The target was the Type ISP restriction-modification enzyme LLaBIII C-terminal specificity domain-containing protein of Mammaliicoccus sciuri.

Target sequence: MKDGYDEFFKYFDINPSELWEFAQSSIVYIDYDKAQLQWELLKNNIKTGNEPVYIRSFGRNGQSTDLFLNLYKEILPNSDLNIDPTNNHWPNNMMKKLTNYNRNSKQGKNSKYEKISNYQISHVYGKTVNPYSFVAPWNVIYLPKILDPFTGHEATGELV

Starting minibinder sequence: MIRVIKKIIEAVEEDLTSAEQAEPFFSVVEVLLGEAGASPELMRKLLAGERYYLGWYERMKRAGRSTDEVLRRAKAFMLDVLRELLSDVKNR

Predicted structure:
Amino acid sequence: MKDGYDEFFKYFDINPSELWEFAQSSIVYIDYDKAQLQWELLKNNIKTGNEPVYIRSFGRNGQSTDLFLNLYKEILPNSDLNIDPTNNHWPNNMMKKLTNYNRNSKQGKNSKYEKISNYQISHVYGKTVNPYSFVAPWNVIYLPKILDPFTGHEATGELV
Amino acid sequence: MIRVIKKIIEAVEEDLTSAEQAEPFFSVVEVLLGEAGASPELMRKLLAGERYYLGWYERMKRAGRSTDEVLRRAKAFMLDVLRELLSDVKNR
Repeated sequence: MKDGYDEFFKYFDINPSELWEFAQSSIVYIDYDKAQLQWELLKNNIKTGNEPVYIRSFGRNGQSTDLFLNLYKEILPNSDLNIDPTNNHWPNNMMKKLTNYNRNSKQGKNSKYEKISNYQISHVYGKTVNPYSFVAPWNVIYLPKILDPFTGHEATGELV
Repeated sequence: MIRVIKKIIEAVEEDLTSAEQAEPFFSVVEVLLGEAGASPELMRKLLAGERYYLGWYERMKRAGRSTDEVLRRAKAFMLDVLRELLSDVKNR
């Protein structure tokens, strides 16, 4: 059987540990102390706050979202639920502020943020319907786009 | 807790109408019961049900089962789990 991943690894003489080492060196995580502080702020906002709580949309054009939105609004202490318009707006905003890297190629040269290129937002655990997880600082990373084909692959399962 | 579980049961019975909604279901329930103060024992039962469901659902998707059949069986399973949790809470 001809396998495109095997052909790639053979051609470049790459073993899984080398791919793992690259991932460990290139993935951008929020610093531990900042992540802890942000996590407490998120939990407190959902439990007792009055700032917006963000969730992803579900289904085609978000049409499947109403079931979960209505349940959350009825039961969660903070009922100010807001659907993320792109499913990445608020995770991206959090990553920018807490890592100081900005994916927006149009930011000015005098911006306080460092530009980051060919990276994407990725959720580590994928439980994005959960407002505790959607913008959780431990659940969002900047992932090099070149690694995206390898996420979920057995040799690279540790990436996500 | 009784009120929260009953509302979730009602939503599954009346408002869960697509296989797309069924896939994230246990994640949503986990949040709702956690916020309602579910005991560690109650959460363990929910998470055990979630683990079984996710394994089953993945197998159904790989096997190419019809979306209507998957939805119908998912609802039956979800209701079984929720009704067991409700019974546990009422019998305390």

Every structure and binding effect described here was predicted computationally rather than measured.

## Step 1: Glu20Gln and Val31His

The binder edits Glu20Gln and Val31His left predicted affinity about level with the starting design, which remained the baseline. Both sat on the binder's second helix. Glu20 had hydrogen-bonded to the backbone of target Gly59, whereas glutamine only grazed that loop. Val31 had rested against target Tyr72, Asn130, Pro131 and Tyr132. Histidine exchanged Pro131 for Leu76 and added a hydrogen bond to Asn130, so gains and losses may have balanced.

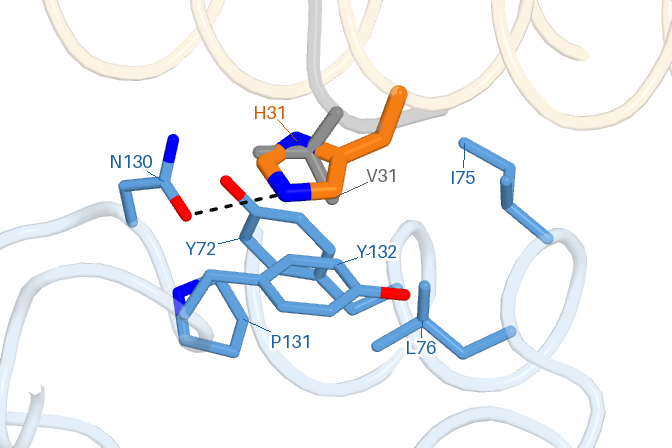
Val31His, with the old side chain in gray, the new one in orange and target residues including Tyr72, Asn130 and Tyr132 in blue. Throughout, dashed lines are the polar contacts of just the one model drawn; the text goes by what most predictions agree on, which may be fewer bonds.

## Step 2: Leu16Tyr and Glu35Asp

With Leu16Tyr and Glu35Asp, the design ranked lower than the baseline. Leu16, in a binder loop, had touched target Leu67, but tyrosine found no lasting partner. On the second helix, Asp35 preserved glutamate's salt bridge to target Lys47 and hydrogen bond to Tyr132, yet the shorter side chain no longer lay against Leu76 and Pro77. Either loss of nonpolar contact could have been responsible.

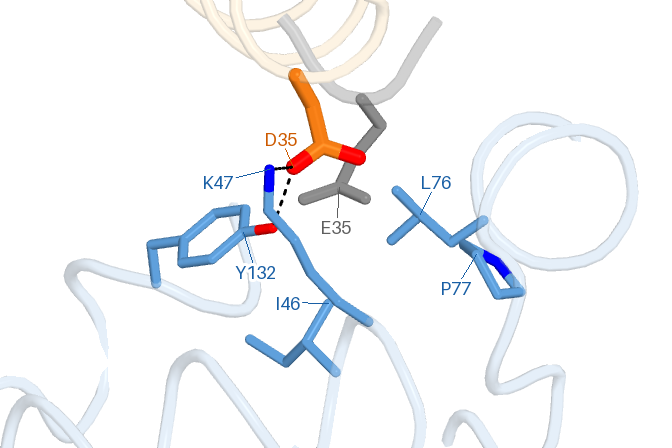
Glu35Asp beside target Lys47, Leu76, Pro77 and Tyr132.

## Step 3: Val28Trp and Leu32Trp

Val28Trp and Leu32Trp together made predicted affinity fall sharply. The original residues lay a turn apart on the second helix, Val28 against target Phe68, Tyr72 and Val129, and Leu32 against target Leu71, Tyr72 and Ile75. The variant could not be placed reliably on the target. Plausibly, this closely fitted hydrophobic patch lacked room for one or both indole rings.

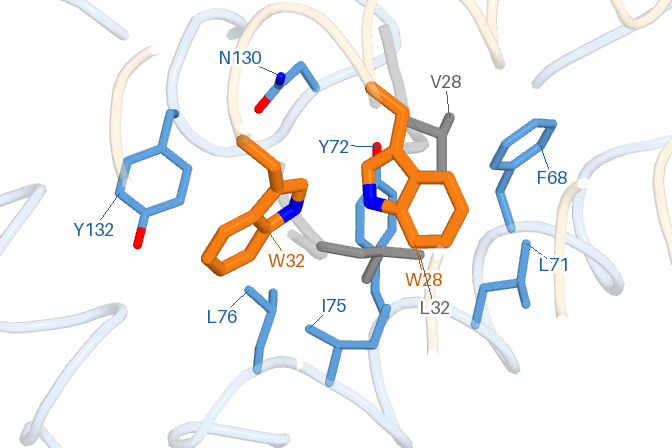
Val28Trp and Leu32Trp with target Phe68, Leu71, Tyr72 and Ile75.

## Step 4: Glu20Ala

The predicted effect of Glu20Ala was neutral, and the edit was not kept. Alanine gave up the hydrogen bond to the backbone of target Gly59 and made no stable contact in its place. As with glutamine, this suggested that the bond contributed little, which is common for polar contacts that compete with water.

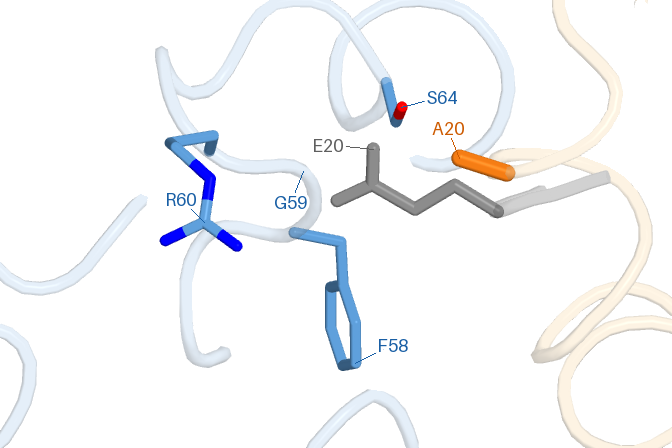
Glu20Ala near target Phe58, Gly59 and Arg60.

## Step 5: Asp15Asn

Asp15Asn ranked about the same as the baseline. Aspartate, on the binder's first helix, had only brushed target Leu67, and the uncharged asparagine settled more closely against it. A polar amide offers little to a leucine side chain, which may be why the closer contact brought no benefit.

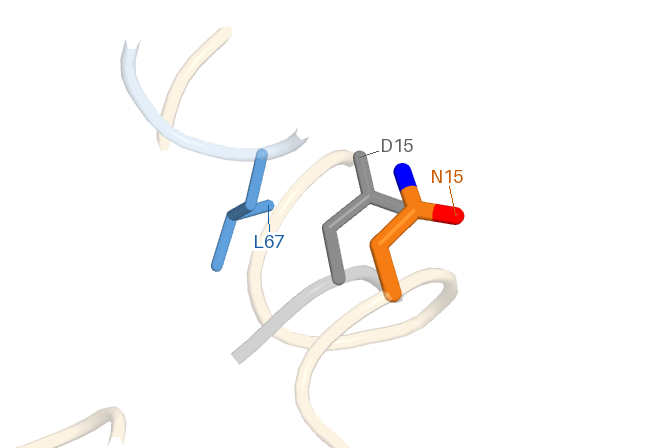
Asp15Asn next to target Leu67.

## Step 6: Glu20Leu and Glu50Trp

The design carrying Glu20Leu and Glu50Trp was predicted to bind far worse, and its position on the target was uncertain. The edits removed the side chains that had hydrogen-bonded to target Gly59 and, from the third helix, formed a salt bridge with target Lys127. Because position 20 had tolerated glutamine and alanine, Glu50Trp was the likelier cause, although it was not tested alone.

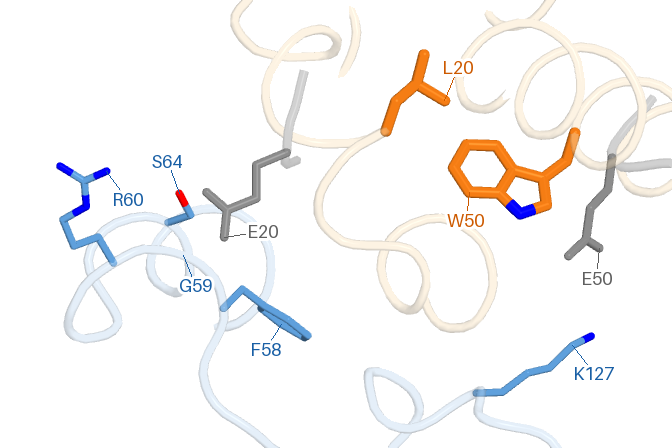
Glu20Leu and Glu50Trp laid onto the baseline's pose, with target Phe58, Gly59, Arg60 and Lys127.

## Step 7: Glu35Met

Glu35Met alone had a strongly negative predicted effect. No dependable model of the complex emerged. Glutamate had combined packing against target Leu76 and Pro77 with polar bonds to Lys47 and Tyr132. Methionine has similar reach but no comparable polar tip, so the site appeared to need more than a nonpolar chain of suitable length.

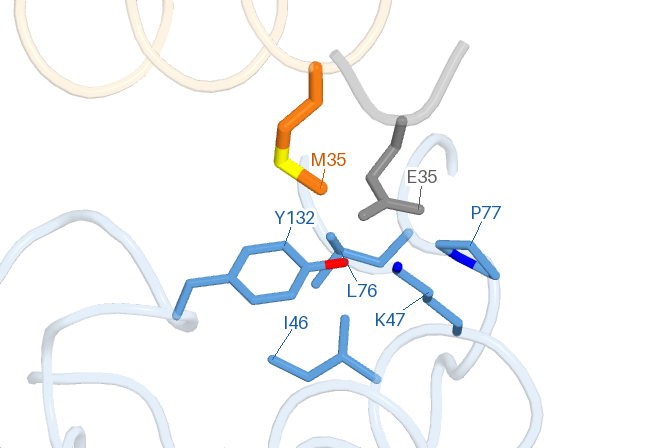
Glu35Met among target Lys47, Leu76, Pro77 and Tyr132.

## Step 8: Lys7His and Val31Phe

Pairing Lys7His with Val31Phe lowered predicted affinity. On the first helix, histidine still touched target Glu74 but lost lysine's salt bridge to it. Phe31 kept target Tyr72 and Tyr132 while trading Asn130 and Pro131 for Ile75 and Leu76. Nearby, binder Glu35 lost its hold on target Lys47 and Pro77. The missing charge pairs offered a possible explanation, but the two edits' effects could not be separated.

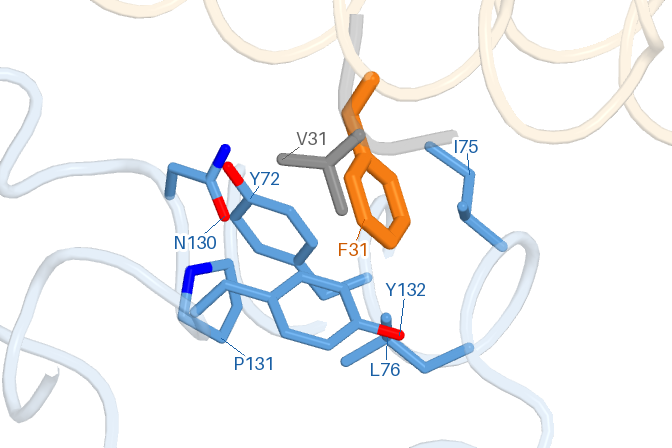
Val31Phe with target Tyr72, Ile75, Leu76 and Tyr132.

## Step 9: Asp15Asn and Leu16Phe

The combination of Asp15Asn and Leu16Phe ranked lower. Asn15 again leaned on target Leu67, while Phe16 failed to maintain leucine's contact with that residue. Since Asp15Asn alone had been neutral, the decline pointed to Leu16Phe. Neither aromatic ring tried here engaged the target, suggesting that the binder loop positioned a leucine more suitably.

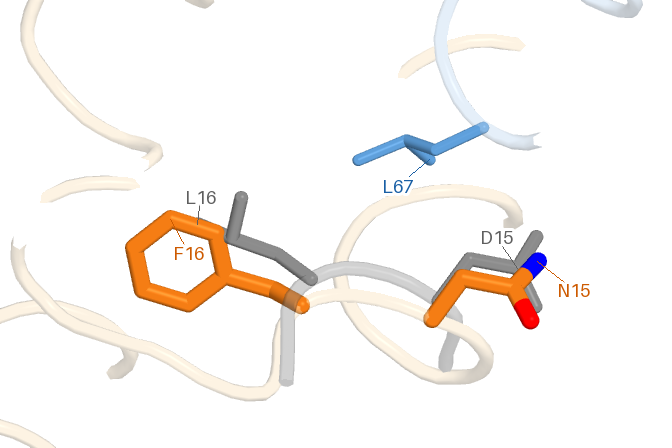
Asp15Asn and Leu16Phe alongside target Leu67.

## Step 10: Val31Thr

After Val31Thr, the binder was predicted to bind worse. Threonine resembles valine in shape but replaces a methyl group with a hydroxyl. It hydrogen-bonded to target Asn130 and stayed against Tyr132, yet lost Tyr72 and Pro131. Histidine in step 1 had bonded to Asn130 while retaining Tyr72, so covering that target ring seemed more valuable than gaining the hydrogen bond.

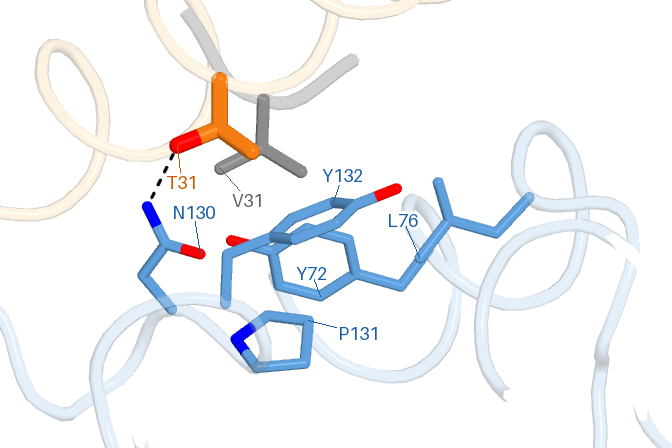
Val31Thr beside target Tyr72, Asn130, Pro131 and Tyr132.

## Step 11: Ser27Lys and Glu35Asp

With Ser27Lys and Glu35Asp, predicted affinity fell steeply, leaving no trustworthy pose to inspect. Ser27, on the second helix, had been just within reach of target Lys127, Val129 and Asn130. A long, positive lysine might have crowded that loop or repelled Lys127. Asp35 had also shed packing in step 2, so either edit could have contributed.

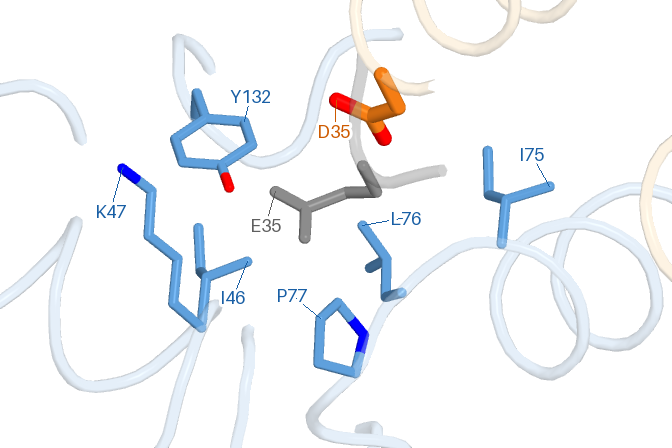
Glu35Asp near target Lys47, Ile75, Leu76, Pro77 and Tyr132.

## Step 12: Pro24Glu

Pro24Glu left the ranking essentially unchanged. Proline, on the second helix, had lain against target Phe68, whereas glutamate reached Phe58 and Val129. Its methylene groups may have replaced one nonpolar contact with others of similar worth.

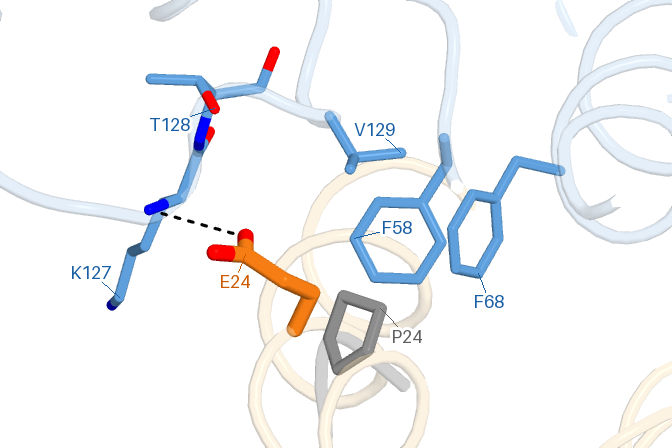
Pro24Glu with target Phe58, Phe68 and Val129.

## Step 13: Val31Ser

The Val31Ser variant ranked far lower than the baseline, still the starting design. Its binding arrangement could not be modelled with confidence. Serine is polar like threonine but lacks even its remaining methyl group. The larger drop fitted the idea that position 31 needed enough carbon surface to cover target Tyr72 and Tyr132.

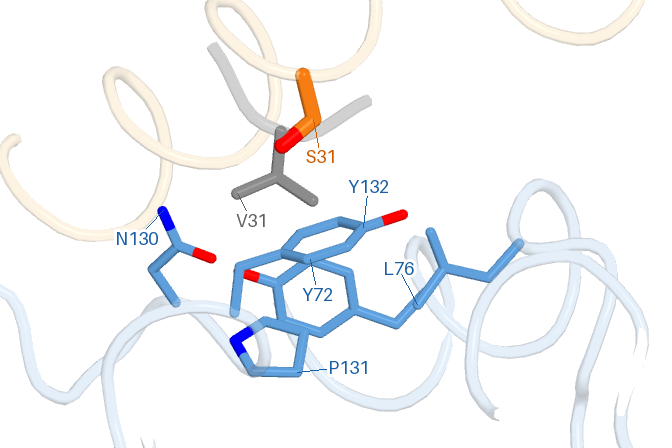
Val31Ser laid onto the baseline's pose, with target Tyr72, Asn130, Pro131 and Tyr132.

## Step 14: Ala11Leu

With Ala11Leu, predicted affinity rose, and this design became the baseline. Position 11, on the first helix, contacted target Leu71 both before and after, but leucine probably filled the space more completely. Elsewhere, binder Val28 gained contact with target Leu71, and binder Glu35 with target Ile75. Closer packing along that target helix apparently outweighed the contacts lost between binder Gln21 and target Ser64, and between binder Val31 and target Asn130 and Pro131.

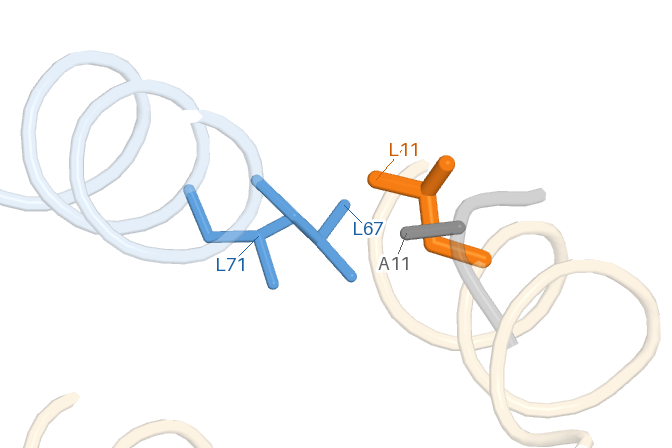
Ala11Leu beside target Leu67 and Leu71.

## Step 15: Pro24Glu

Added to the Ala11Leu baseline, Pro24Glu had no appreciable predicted effect and was not carried forward. Proline now already touched target Phe58, Phe68 and Val129, and glutamate simply matched it. Among other shifts, binder Ser27 gained a hydrogen bond to the backbone of target Val129, while binder Phe25 lost contact with target Leu67 and Leu71.

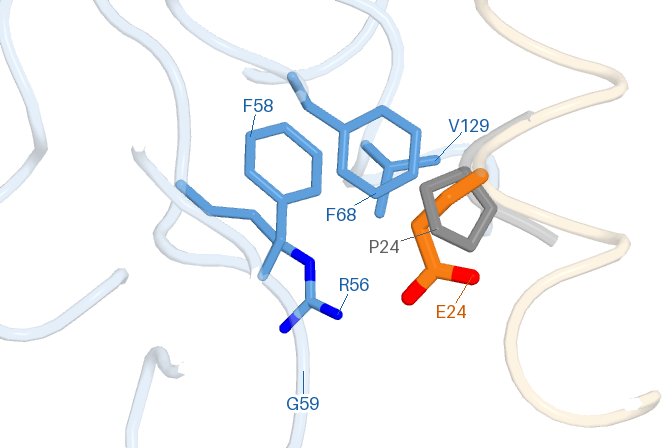
Pro24Glu amid target Arg56, Phe58, Phe68 and Val129.

## Step 16: Phe25Trp and Ala63Glu

The design with Phe25Trp and Ala63Glu was predicted to bind better, so both edits joined Ala11Leu in the baseline. On the second helix, tryptophan met target Leu67, Phe68 and Leu71 as phenylalanine had, but with a broader ring. Position 63, on the third helix, had no persistent target contact in either form. That made Trp25 the more obvious contributor, though no variant isolated it.

Other binder residues also changed partners. Arg3 formed a salt bridge with target Glu74, Gln21 met target Phe58, and Glu23 hydrogen-bonded to the backbone of target Lys127. Meanwhile, Val4 left target Ile75, and Glu35 lost its salt bridge to target Lys47.

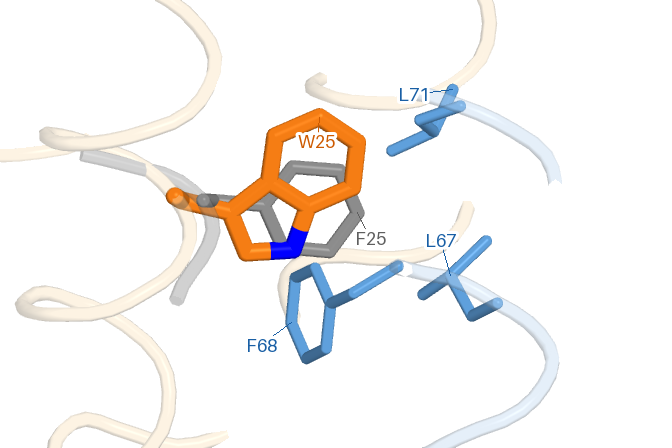
Phe25Trp with target Leu67, Phe68 and Leu71.

## Step 17: Glu20Asp and Pro24Glu

Together, Glu20Asp and Pro24Glu had a negative predicted effect and were dropped. Asp20 lost a marginal contact with target Phe58, while Glu24 kept proline's partners. The new contacts of binder Gln21 and Glu23 disappeared, although binder Ser27 traded target Asn130 for a hydrogen bond to Tyr72, and binder Glu35 regained target Lys47. Both positions had tolerated edits before, and these mixed shifts did not clearly explain the decline.

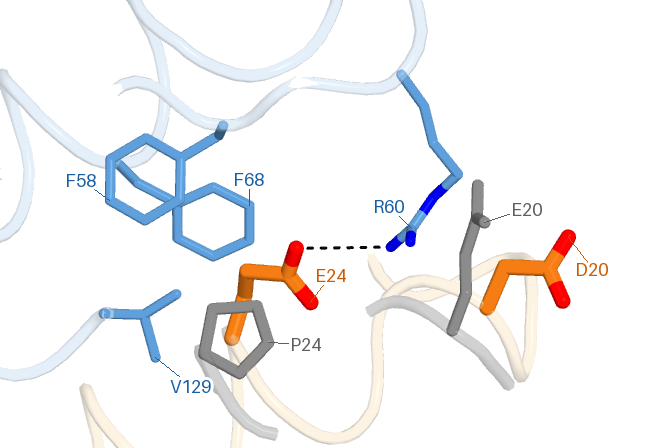
Glu20Asp and Pro24Glu near target Phe58, Arg60, Phe68 and Val129.

## Step 18: Glu35His

Glu35His was predicted to bind about as well as the baseline, so glutamate stayed. Histidine preserved the packing against target Ile75 and Leu76 and the hydrogen bond to Tyr132, and also rested on Pro77 and Tyr132. Set beside methionine's result on the starting design, this suggested that hydrogen bonding combined with packing mattered more here than negative charge.

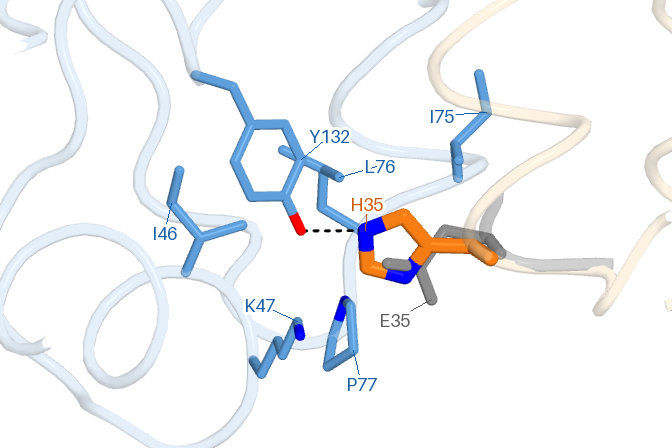
Glu35His beside target Ile75, Leu76, Pro77 and Tyr132.

## The resulting design

The best design carried Ala11Leu, Phe25Trp and Ala63Glu. It ranked far higher than the start, and its interface was predicted with confidence.

Final sequence: MIRVIKKIIELVEEDLTSAEQAEPWFSVVEVLLGEAGASPELMRKLLAGERYYLGWYERMKREGRSTDEVLRRAKAFMLDVLRELLSDVKNR

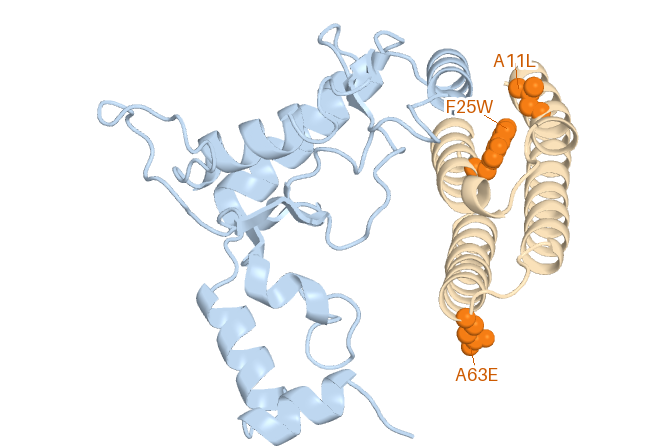
The whole final complex, with the target in pale blue, the binder in pale orange and the Ala11Leu, Phe25Trp and Ala63Glu side chains as orange spheres.

## What the predictions favored

The predictions favored close hydrophobic coverage of target Leu67, Phe68, Leu71, Tyr72 and Ile75, supplied by binder Ile8, Leu11, Pro24, Trp25, Val28, Val31 and Leu32. Both gains included a larger side chain at an existing contact: leucine at 11, and tryptophan at 25 alongside Ala63Glu. Position 31 appeared to need enough bulk to reach target Tyr72 and Tyr132, and position 35 a side chain, such as glutamate or histidine, that could both pack and hydrogen-bond to Tyr132.

Around this core, the best design paired binder Arg3 and Lys7 with target Glu74, and binder Glu30 and Glu50 with target Lys127. Binder positions 15, 20 and 24 tolerated the single edits tried, without gain.

The predictions argued against serine or threonine at binder position 31, methionine at 35 and, probably, aromatic rings at 16. On the less direct evidence of paired edits, they also discouraged tryptophans at both 28 and 32, aspartate at 35, lysine at 27, combining Asp20 with Glu24, and giving up the salt bridges from Lys7 or Glu50.